The binder covered a surface of the bacterial molybdopterin synthase sulfur carrier subunit formed mainly by strands and loops, where hydrophobic side chains lay beside several arginines and an exposed tyrosine. The structures and all effects on binding came from a predictive model's assessment of the interface, not from measurement.

Target sequence: MKITVRLFASYREIVGQTRLDVEVPEGATAGDLLRMFVERYPRLGDLAGGTLLAVNRDYAGAETQLRESDEVAFVPPVSGGAGG

Starting binder sequence: SKEEEKEIRLIQKSARGWKNFVKGLTPDTNMEPEWFKDFMQILKNMYKAVDNSKHPDKQKIKKKLEKIMKELRKKMKEWLKKKGLPLSLLNLLN

Computed backbone of the complex, before any changes:
């Protein structure tokens, strides 16, 4: 199924895009999607445990099931500053 | 209920993360007005869920969420001033 991912703050900088479409297995959760992203972009791994998740602009958790054409936002636990 | 307790625990964990995210926002953070609106809507949905609950700590949780929403509005105001954008855009958070 196709999911749109939105990336904010440091996640936007690490991935190099604010938005991208991804394919995920049927029955995937928001947490599963985040895990797939950390595997592809290891620099996310240090922050991933505290990632703020939203689905369709509503609060969500790692167990939230995804549906076709859902929009998932990954917001890092810190917003600030280049370089750290 | 057990389902309600699970939802409130998710909100509490998320609120801690949102507090830290909002605290770190500066006028130089790469944002858009619509992103402030989206983040405020997420916080308002969390607040509504807590307000509708029978959780024994709901008033404490509501106060924490209120502080975060107030800080987000403050950060948007500072961001708008830095960008030279109209302060009327704060109405997106209403």
């Amino acid at each position: 199924m196709k999911i749109t991912v939105r990336l904010f703050a440091s996640y936007r900088e690490i991935v190099g895009q604010t938005r991208l479409d991804v394919e995920v297995p049927e029955g995937a959760t928001a947490g599963d999607l985040l895990r797939m992203f950390v595997e592809r972009y290891p620099r996310l791994g240090d922050l991933a445990g505290g990632t703020l998740l939203a689905v369709n602009r509503d609060y969500a958790g790692a167990e939230t099931q995804l549906r076709e054409s859902d929009e998932v936002a990954f917001v890092p636990p810190v917003s600030g500053g280049a370089g750290g | 209920s057990k389902e309600e307790e699970k939802e409130i625990r998710l909100i509490q964990k998320s609120a801690r993360g949102w507090k830290n995210f909002v605290k770190g926002l500066t006028p130089d953070t790469n944002m858009e007005p619509e992103w402030f609106k989206d983040f405020m809507q997420i916080l308002k949905n969390m607040y509504k869920a807590v307000d509708n609950s029978k959780h024994p700590d709901k008033q404490k949780i509501k106060k924490k969420l209120e502080k975060i929403m107030k800080e987000l509005r403050k950060k948007m105001k500072e961001w708008l001033k830095k960008k030279g954008l109209p302060l009327s855009l704060l109405n997106l958070l209403n």

The binder's first helix ran from target Y59 past L52 and V75 to S79. Its second lay across target R6, F8, R12 and R57 and returned to Y59. Each mutant was made from, and compared with, the best design so far, called the reference. Initially this was the starting binder.

## Mutant 1: F39L

F39L, in the second helix, reduced predicted binding. The phenylalanine had rested against target F8 and V75, whereas leucine made no steady contact, probably because it fell short of that hydrophobic patch in this setting. The reference kept F39.

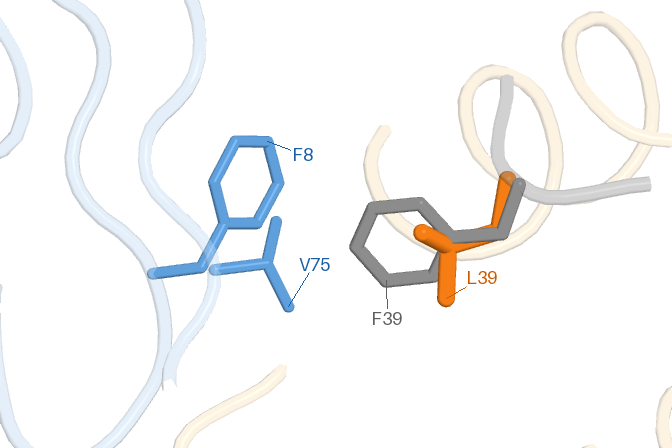
F39L beside target F8 and V75, with the old side chain in gray, the new one in orange and target residues in blue. Here and below, any dashes link polar atoms that lie close in one sampled model; the discussion ignores those that don't recur across predictions.

## Mutant 2: D38N

D38N was computed to be strongly unfavorable. From the second helix, the aspartate had formed salt bridges with target R6 and R57. Asparagine still lay against R57 but formed neither bridge, and binder F21 and G24 also lost their contacts with target S79. Because the two side chains are nearly the same size, the missing charge was the likely cause. The change was discarded.

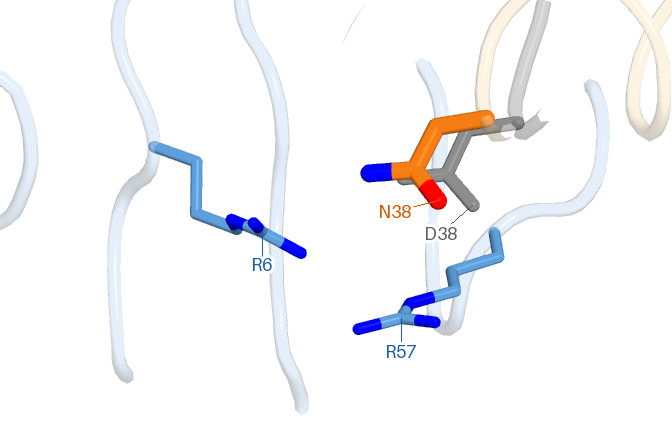
D38N with target R6 and R57.

## Mutant 3: W35D

Predicted binding improved with W35D. The tryptophan, early in the second helix, had leaned on target F8 and R12. Aspartate still touched F8 and added salt bridges to R6 and R12, suggesting that these arginines were better served by an opposite charge than by a large ring. Elsewhere, binder F21 gained contact with target A9, while binder I42 lost target D58. This mutant became the reference.

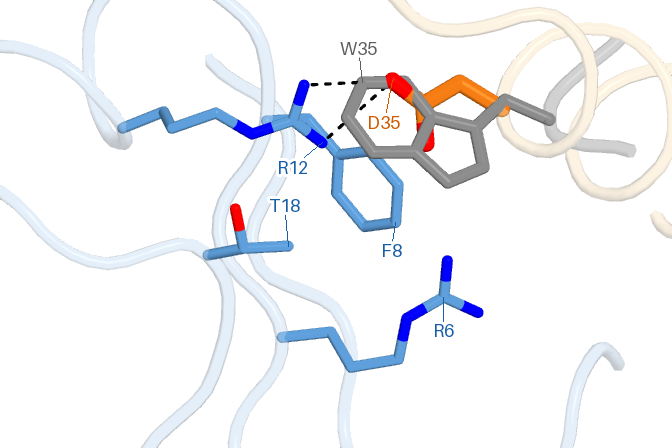
W35D among target R6, F8, R12 and T18.

## Mutant 4: G17R

G17R left predicted binding essentially unchanged. The glycine, in the first helix, had only grazed target L52. Arginine lay against G50 and L52 and hydrogen-bonded to the backbone of G49 and T51. Binder W18, however, lost contact with target V75, which may have offset these gains. The change was not kept.

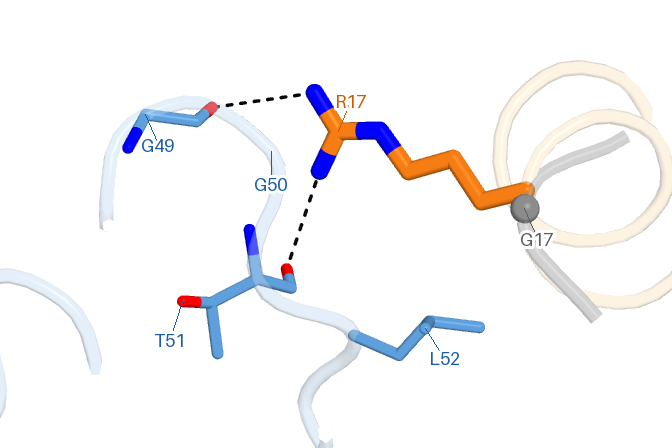
G17R alongside target G49, G50, T51 and L52.

## Mutant 5: I11V

By the score, I11V was equivalent to the reference. Valine, one carbon smaller than isoleucine, still reached target Y59 from the first helix, although binder N45 no longer touched that ring. The smaller hydrophobic group apparently sufficed, but I11 stayed.

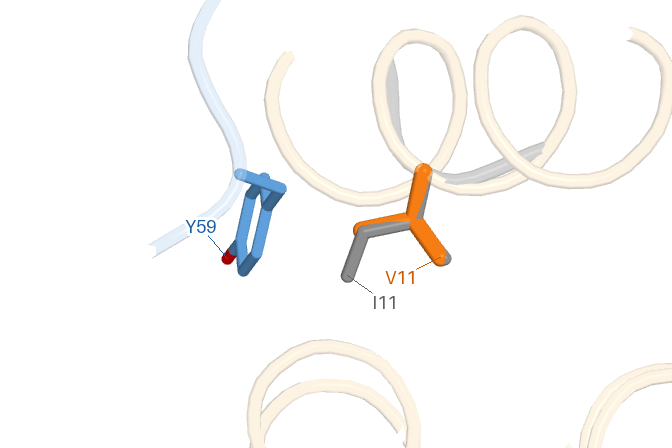
I11V next to target Y59.

## Mutant 6: G24E + N30D + E32Q

The combination G24E + N30D + E32Q was expected to hurt binding. At the end of the first helix, E24 made fuller contact with target V78 than glycine had. In the following loop, D30 kept a backbone hydrogen bond with target R12 and added a salt bridge to it, but gave up the backbone hydrogen bond to A9 and the packing against A9 and E13. Q32 lost a marginal contact with target R12. The loop's losses may have outweighed the gains, though no change was tested alone. None was retained.

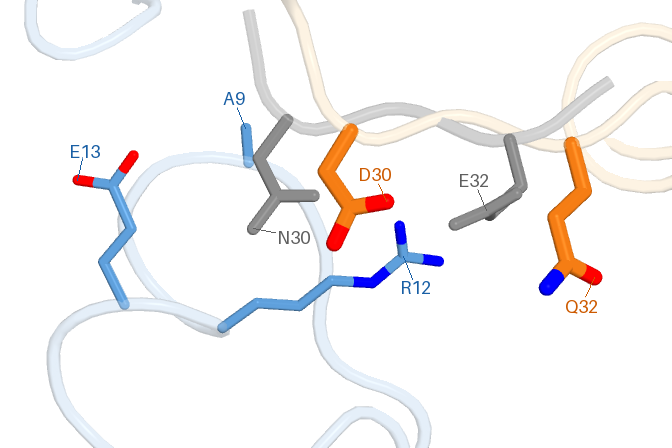
N30D + E32Q near target A9, R12 and E13.

## Mutant 7: F39M

F39M was computed to be neutral. Methionine preserved the contact with target F8 but not that with V75. Nearby on the second helix, binder E34 gained salt bridges to target R6 and R19, perhaps compensating. With D35 present, an aromatic ring at position 39 thus appeared dispensable. The reference remained the W35D design.

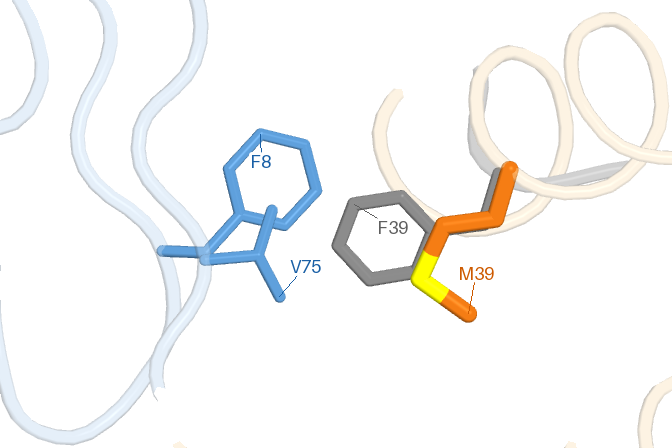
F39M with target F8 and V75.

## Mutant 8: W18F + F21V + M46V

Predicted binding was greatly reduced by W18F + F21V + M46V, and the set was rejected. In the first helix, F18 still met target L52 and V75, and in the second, V46 still met Y59. Binder F21, however, had spread across target A9, V75, P76 and V78, whereas valine merely brushed V75, P76 and S79. Binder I42 and N45 also lost contact with target Y59. Removal of the ring at position 21 was a plausible cause, but its share could not be separated.

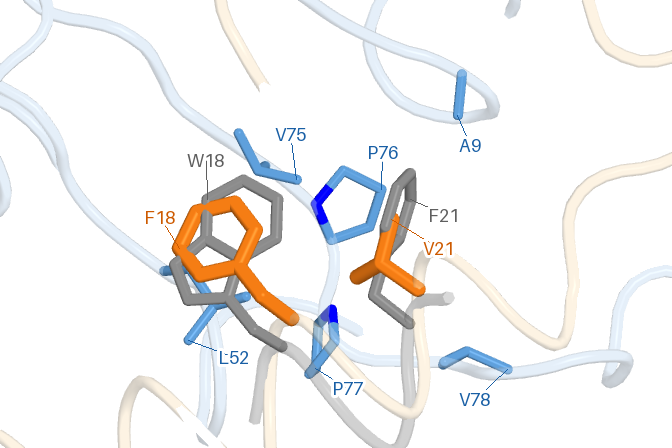
W18F + F21V amid target A9, L52, V75, P76, P77 and V78.

## Mutant 9: I11L

I11L was expected neither to help nor to hurt. Leucine took over the contact with target Y59, while binder E7, N45 and A49 stopped packing against that ring and binder Q41 reached target R57. Together with I11V, this suggested that position 11 accepted aliphatic side chains of several shapes. The reference retained isoleucine.

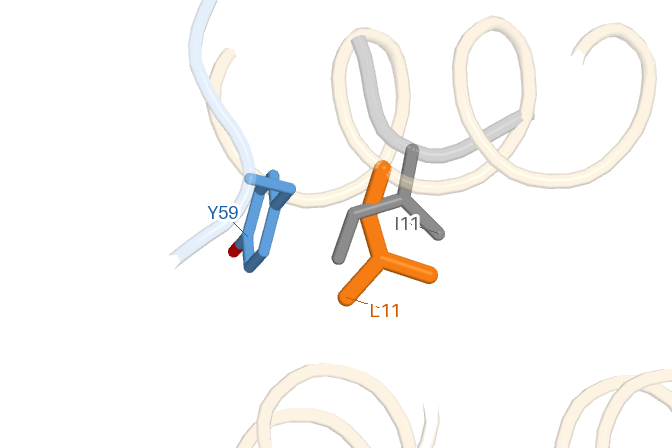
I11L beside target Y59.

## Mutant 10: F21I

The F21I mutant was inferior by the score and was set aside. Isoleucine kept target V75 and reached L52, but lost A9, P76 and V78. Farther back along the first helix, binder L10 lost target A60. Hydrophobicity alone seemed insufficient here, since a broad ring could span target residues that a compact, branched side chain could not.

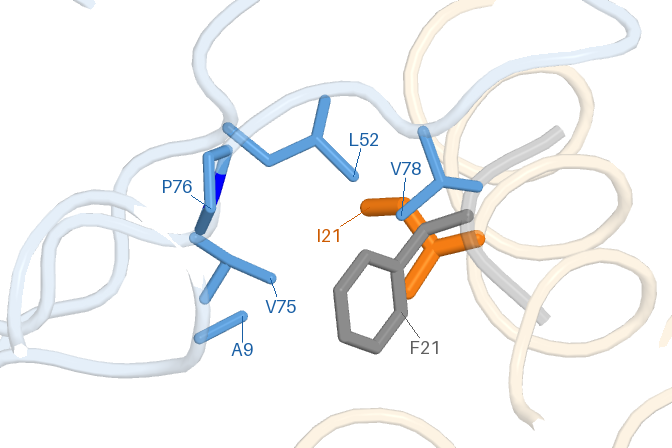
F21I among target A9, L52, V75, P76 and V78.

## Mutant 11: L10D + S14V + V22M

L10D + S14V + V22M, all in the first helix, was computed to be highly unfavorable. L10 had covered target Y59, A60 and G61, but aspartate found no lasting partner. Position 14 remained at the fringe of the interface, and position 22 had no steady target contact before or after. Binder N45 and A49 also lost target Y59. The contacts pointed to the charge replacing leucine as the main liability, although it was not tested separately. All three changes were dropped.

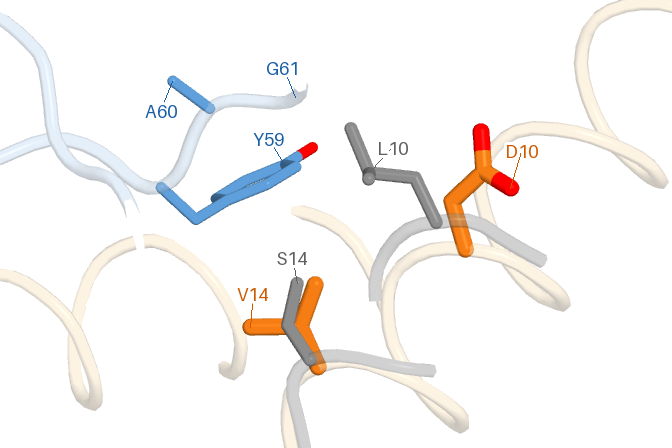
L10D + S14V near target Y59, A60 and G61.

## Mutant 12: G17R + W18M + F39L

G17R + W18M + F39L was superior by the score. In the first helix, R17 hydrogen-bonded to the backbone of target G49 and T51 and lay along G50, T51 and L52. M18 kept target L52, and L39 in the second helix kept F8, though both gave up V75. Binder T29 gained contact with target S79, while binder D38 came close to the like charge of target E71.

Alone, G17R had been neutral, and F39L had been unfavorable before W35D was introduced. A flexible methionine may have let the neighboring arginine settle better, but W18M was never tested singly, so the gain belonged to the set. All three changes joined W35D in the new reference.

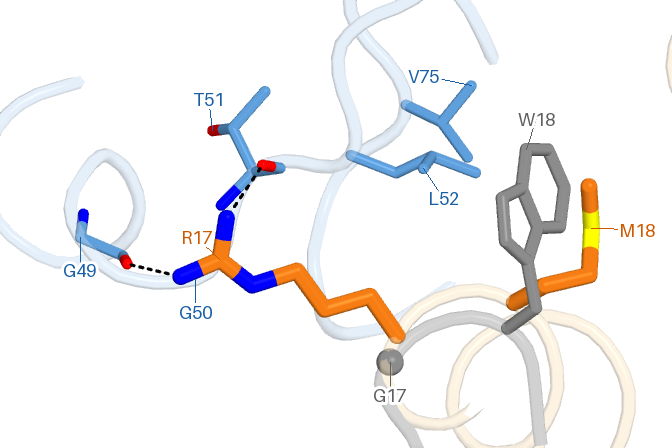
G17R + W18M with target G49, G50, T51, L52 and V75.

## Mutant 13: N20H

With N20H, predicted binding was about the same. Asparagine and histidine alike only skimmed target P77 from the first helix, so this peripheral position probably contributed little with either. The change was not adopted.

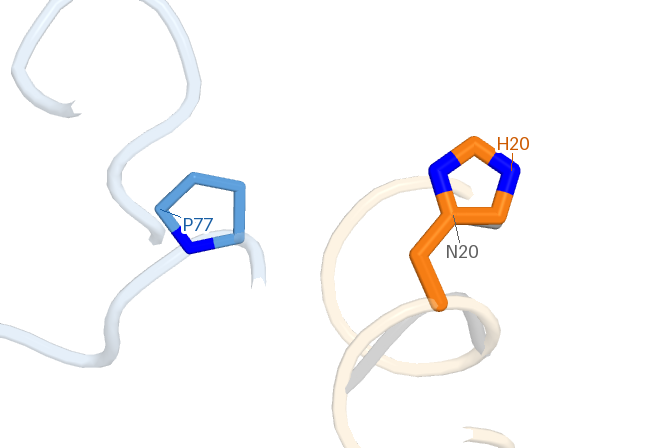
N20H next to target P77.

## Mutant 14: E34I + D38K + L39P

E34I + D38K + L39P was expected to hurt binding severely. In the reference, E34 had paired with target R57, D38 with R6 and R57, and L39 had touched F8. The mutant could not be placed reliably on the target, so its contacts were unknown. Chemistry suggested three difficulties: isoleucine removed an acid, lysine brought positive charge toward arginines, and proline probably disrupted the second helix. The reference stood.

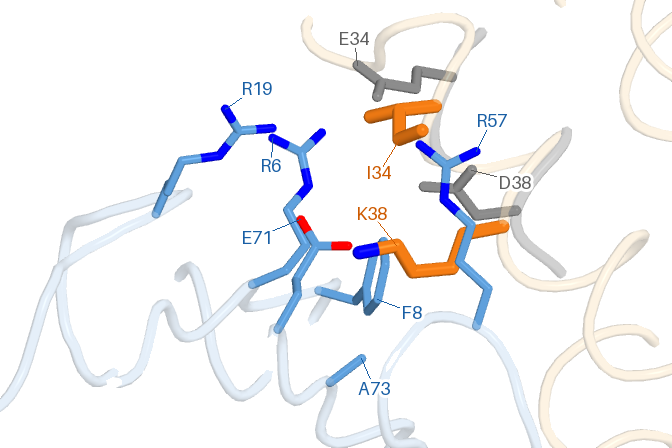
E34I + D38K with target R6, F8, R19, R57, E71 and A73.

## Mutant 15: Q41R

Q41R was level with the reference by the score and was not carried forward. Glutamine in the second helix had scarcely reached target R57, whereas arginine lay against it. Any benefit from the added contact may have been canceled by bringing two positive charges together.

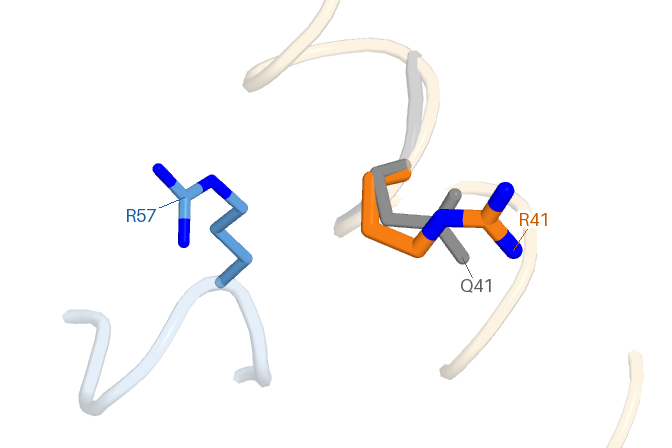
Q41R beside target R57.

## Mutant 16: K6Y + R17N + E32H

K6Y + R17N + E32H reduced predicted binding. In the first helix, Y6 turned a glancing contact with target E63 into packing and a hydrogen bond. In the loop, H32 settled against target T18, which glutamate had only brushed, and binder L39 also gained target V75. N17, however, exchanged arginine's hydrogen bonds to the backbone of target G49 and T51 for a bond to that of G50, and no longer lay on T51. The shorter reach at position 17 may have outweighed the gains, but the other changes could also have contributed. The set was not kept.

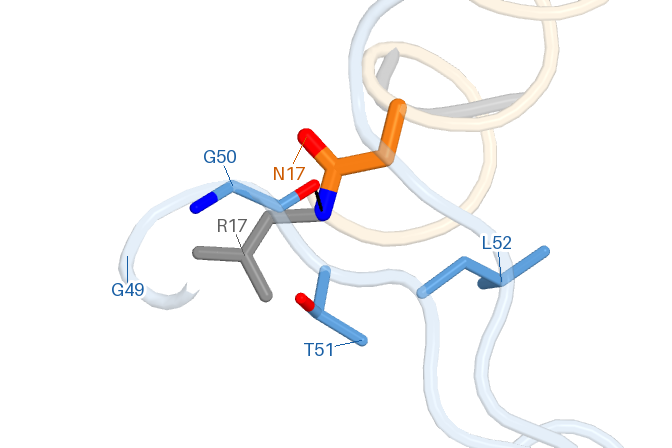
R17N alongside target G49, G50, T51 and L52.

## The resulting design

The best design was mutant 12, which carried G17R + W18M + W35D + F39L relative to the start. Its predicted binding was greatly improved over that of the starting binder, and its interface was modelled with confidence.

Final binder sequence: SKEEEKEIRLIQKSARRMKNFVKGLTPDTNMEPEDFKDLMQILKNMYKAVDNSKHPDKQKIKKKLEKIMKELRKKMKEWLKKKGLPLSLLNLLN

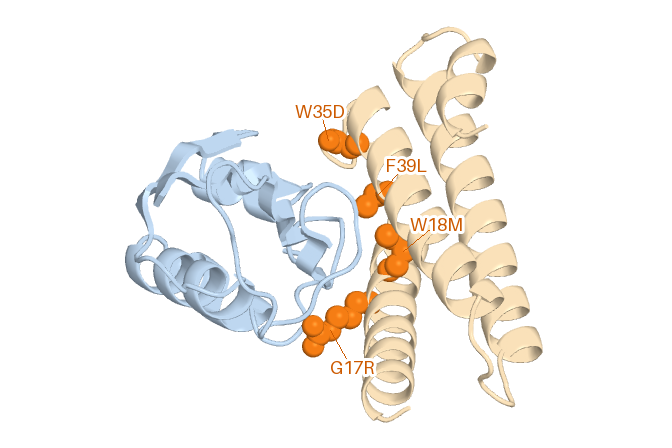
The whole final complex, with the target in pale blue, the binder in pale orange and the side chains that differ from the start as orange spheres.

Against this target, the predictions favored acidic side chains at binder positions 34, 35 and 38, facing target R6, R12 and R57. They also favored a broad aromatic ring at position 21 against target A9, V75 and P76, and a hydrophobic cluster of binder L10, I11, I42 and M46 around target Y59. Arginine at 17, reaching the target backbone at G49 and T51, was favored in combination with methionine at 18 on target L52 and leucine at 39 on target F8.

Positions 11, 20 and 41 tolerated the replacements tried, without predicted gain. The computed results argued against neutralizing D38 or replacing F21 with a smaller, branched side chain. Less directly, the combined mutants argued against a positive charge at 38, an acid at 10, proline in the second helix and loss of the loop contacts made by N30. Added contacts alone were no assurance of better predicted binding.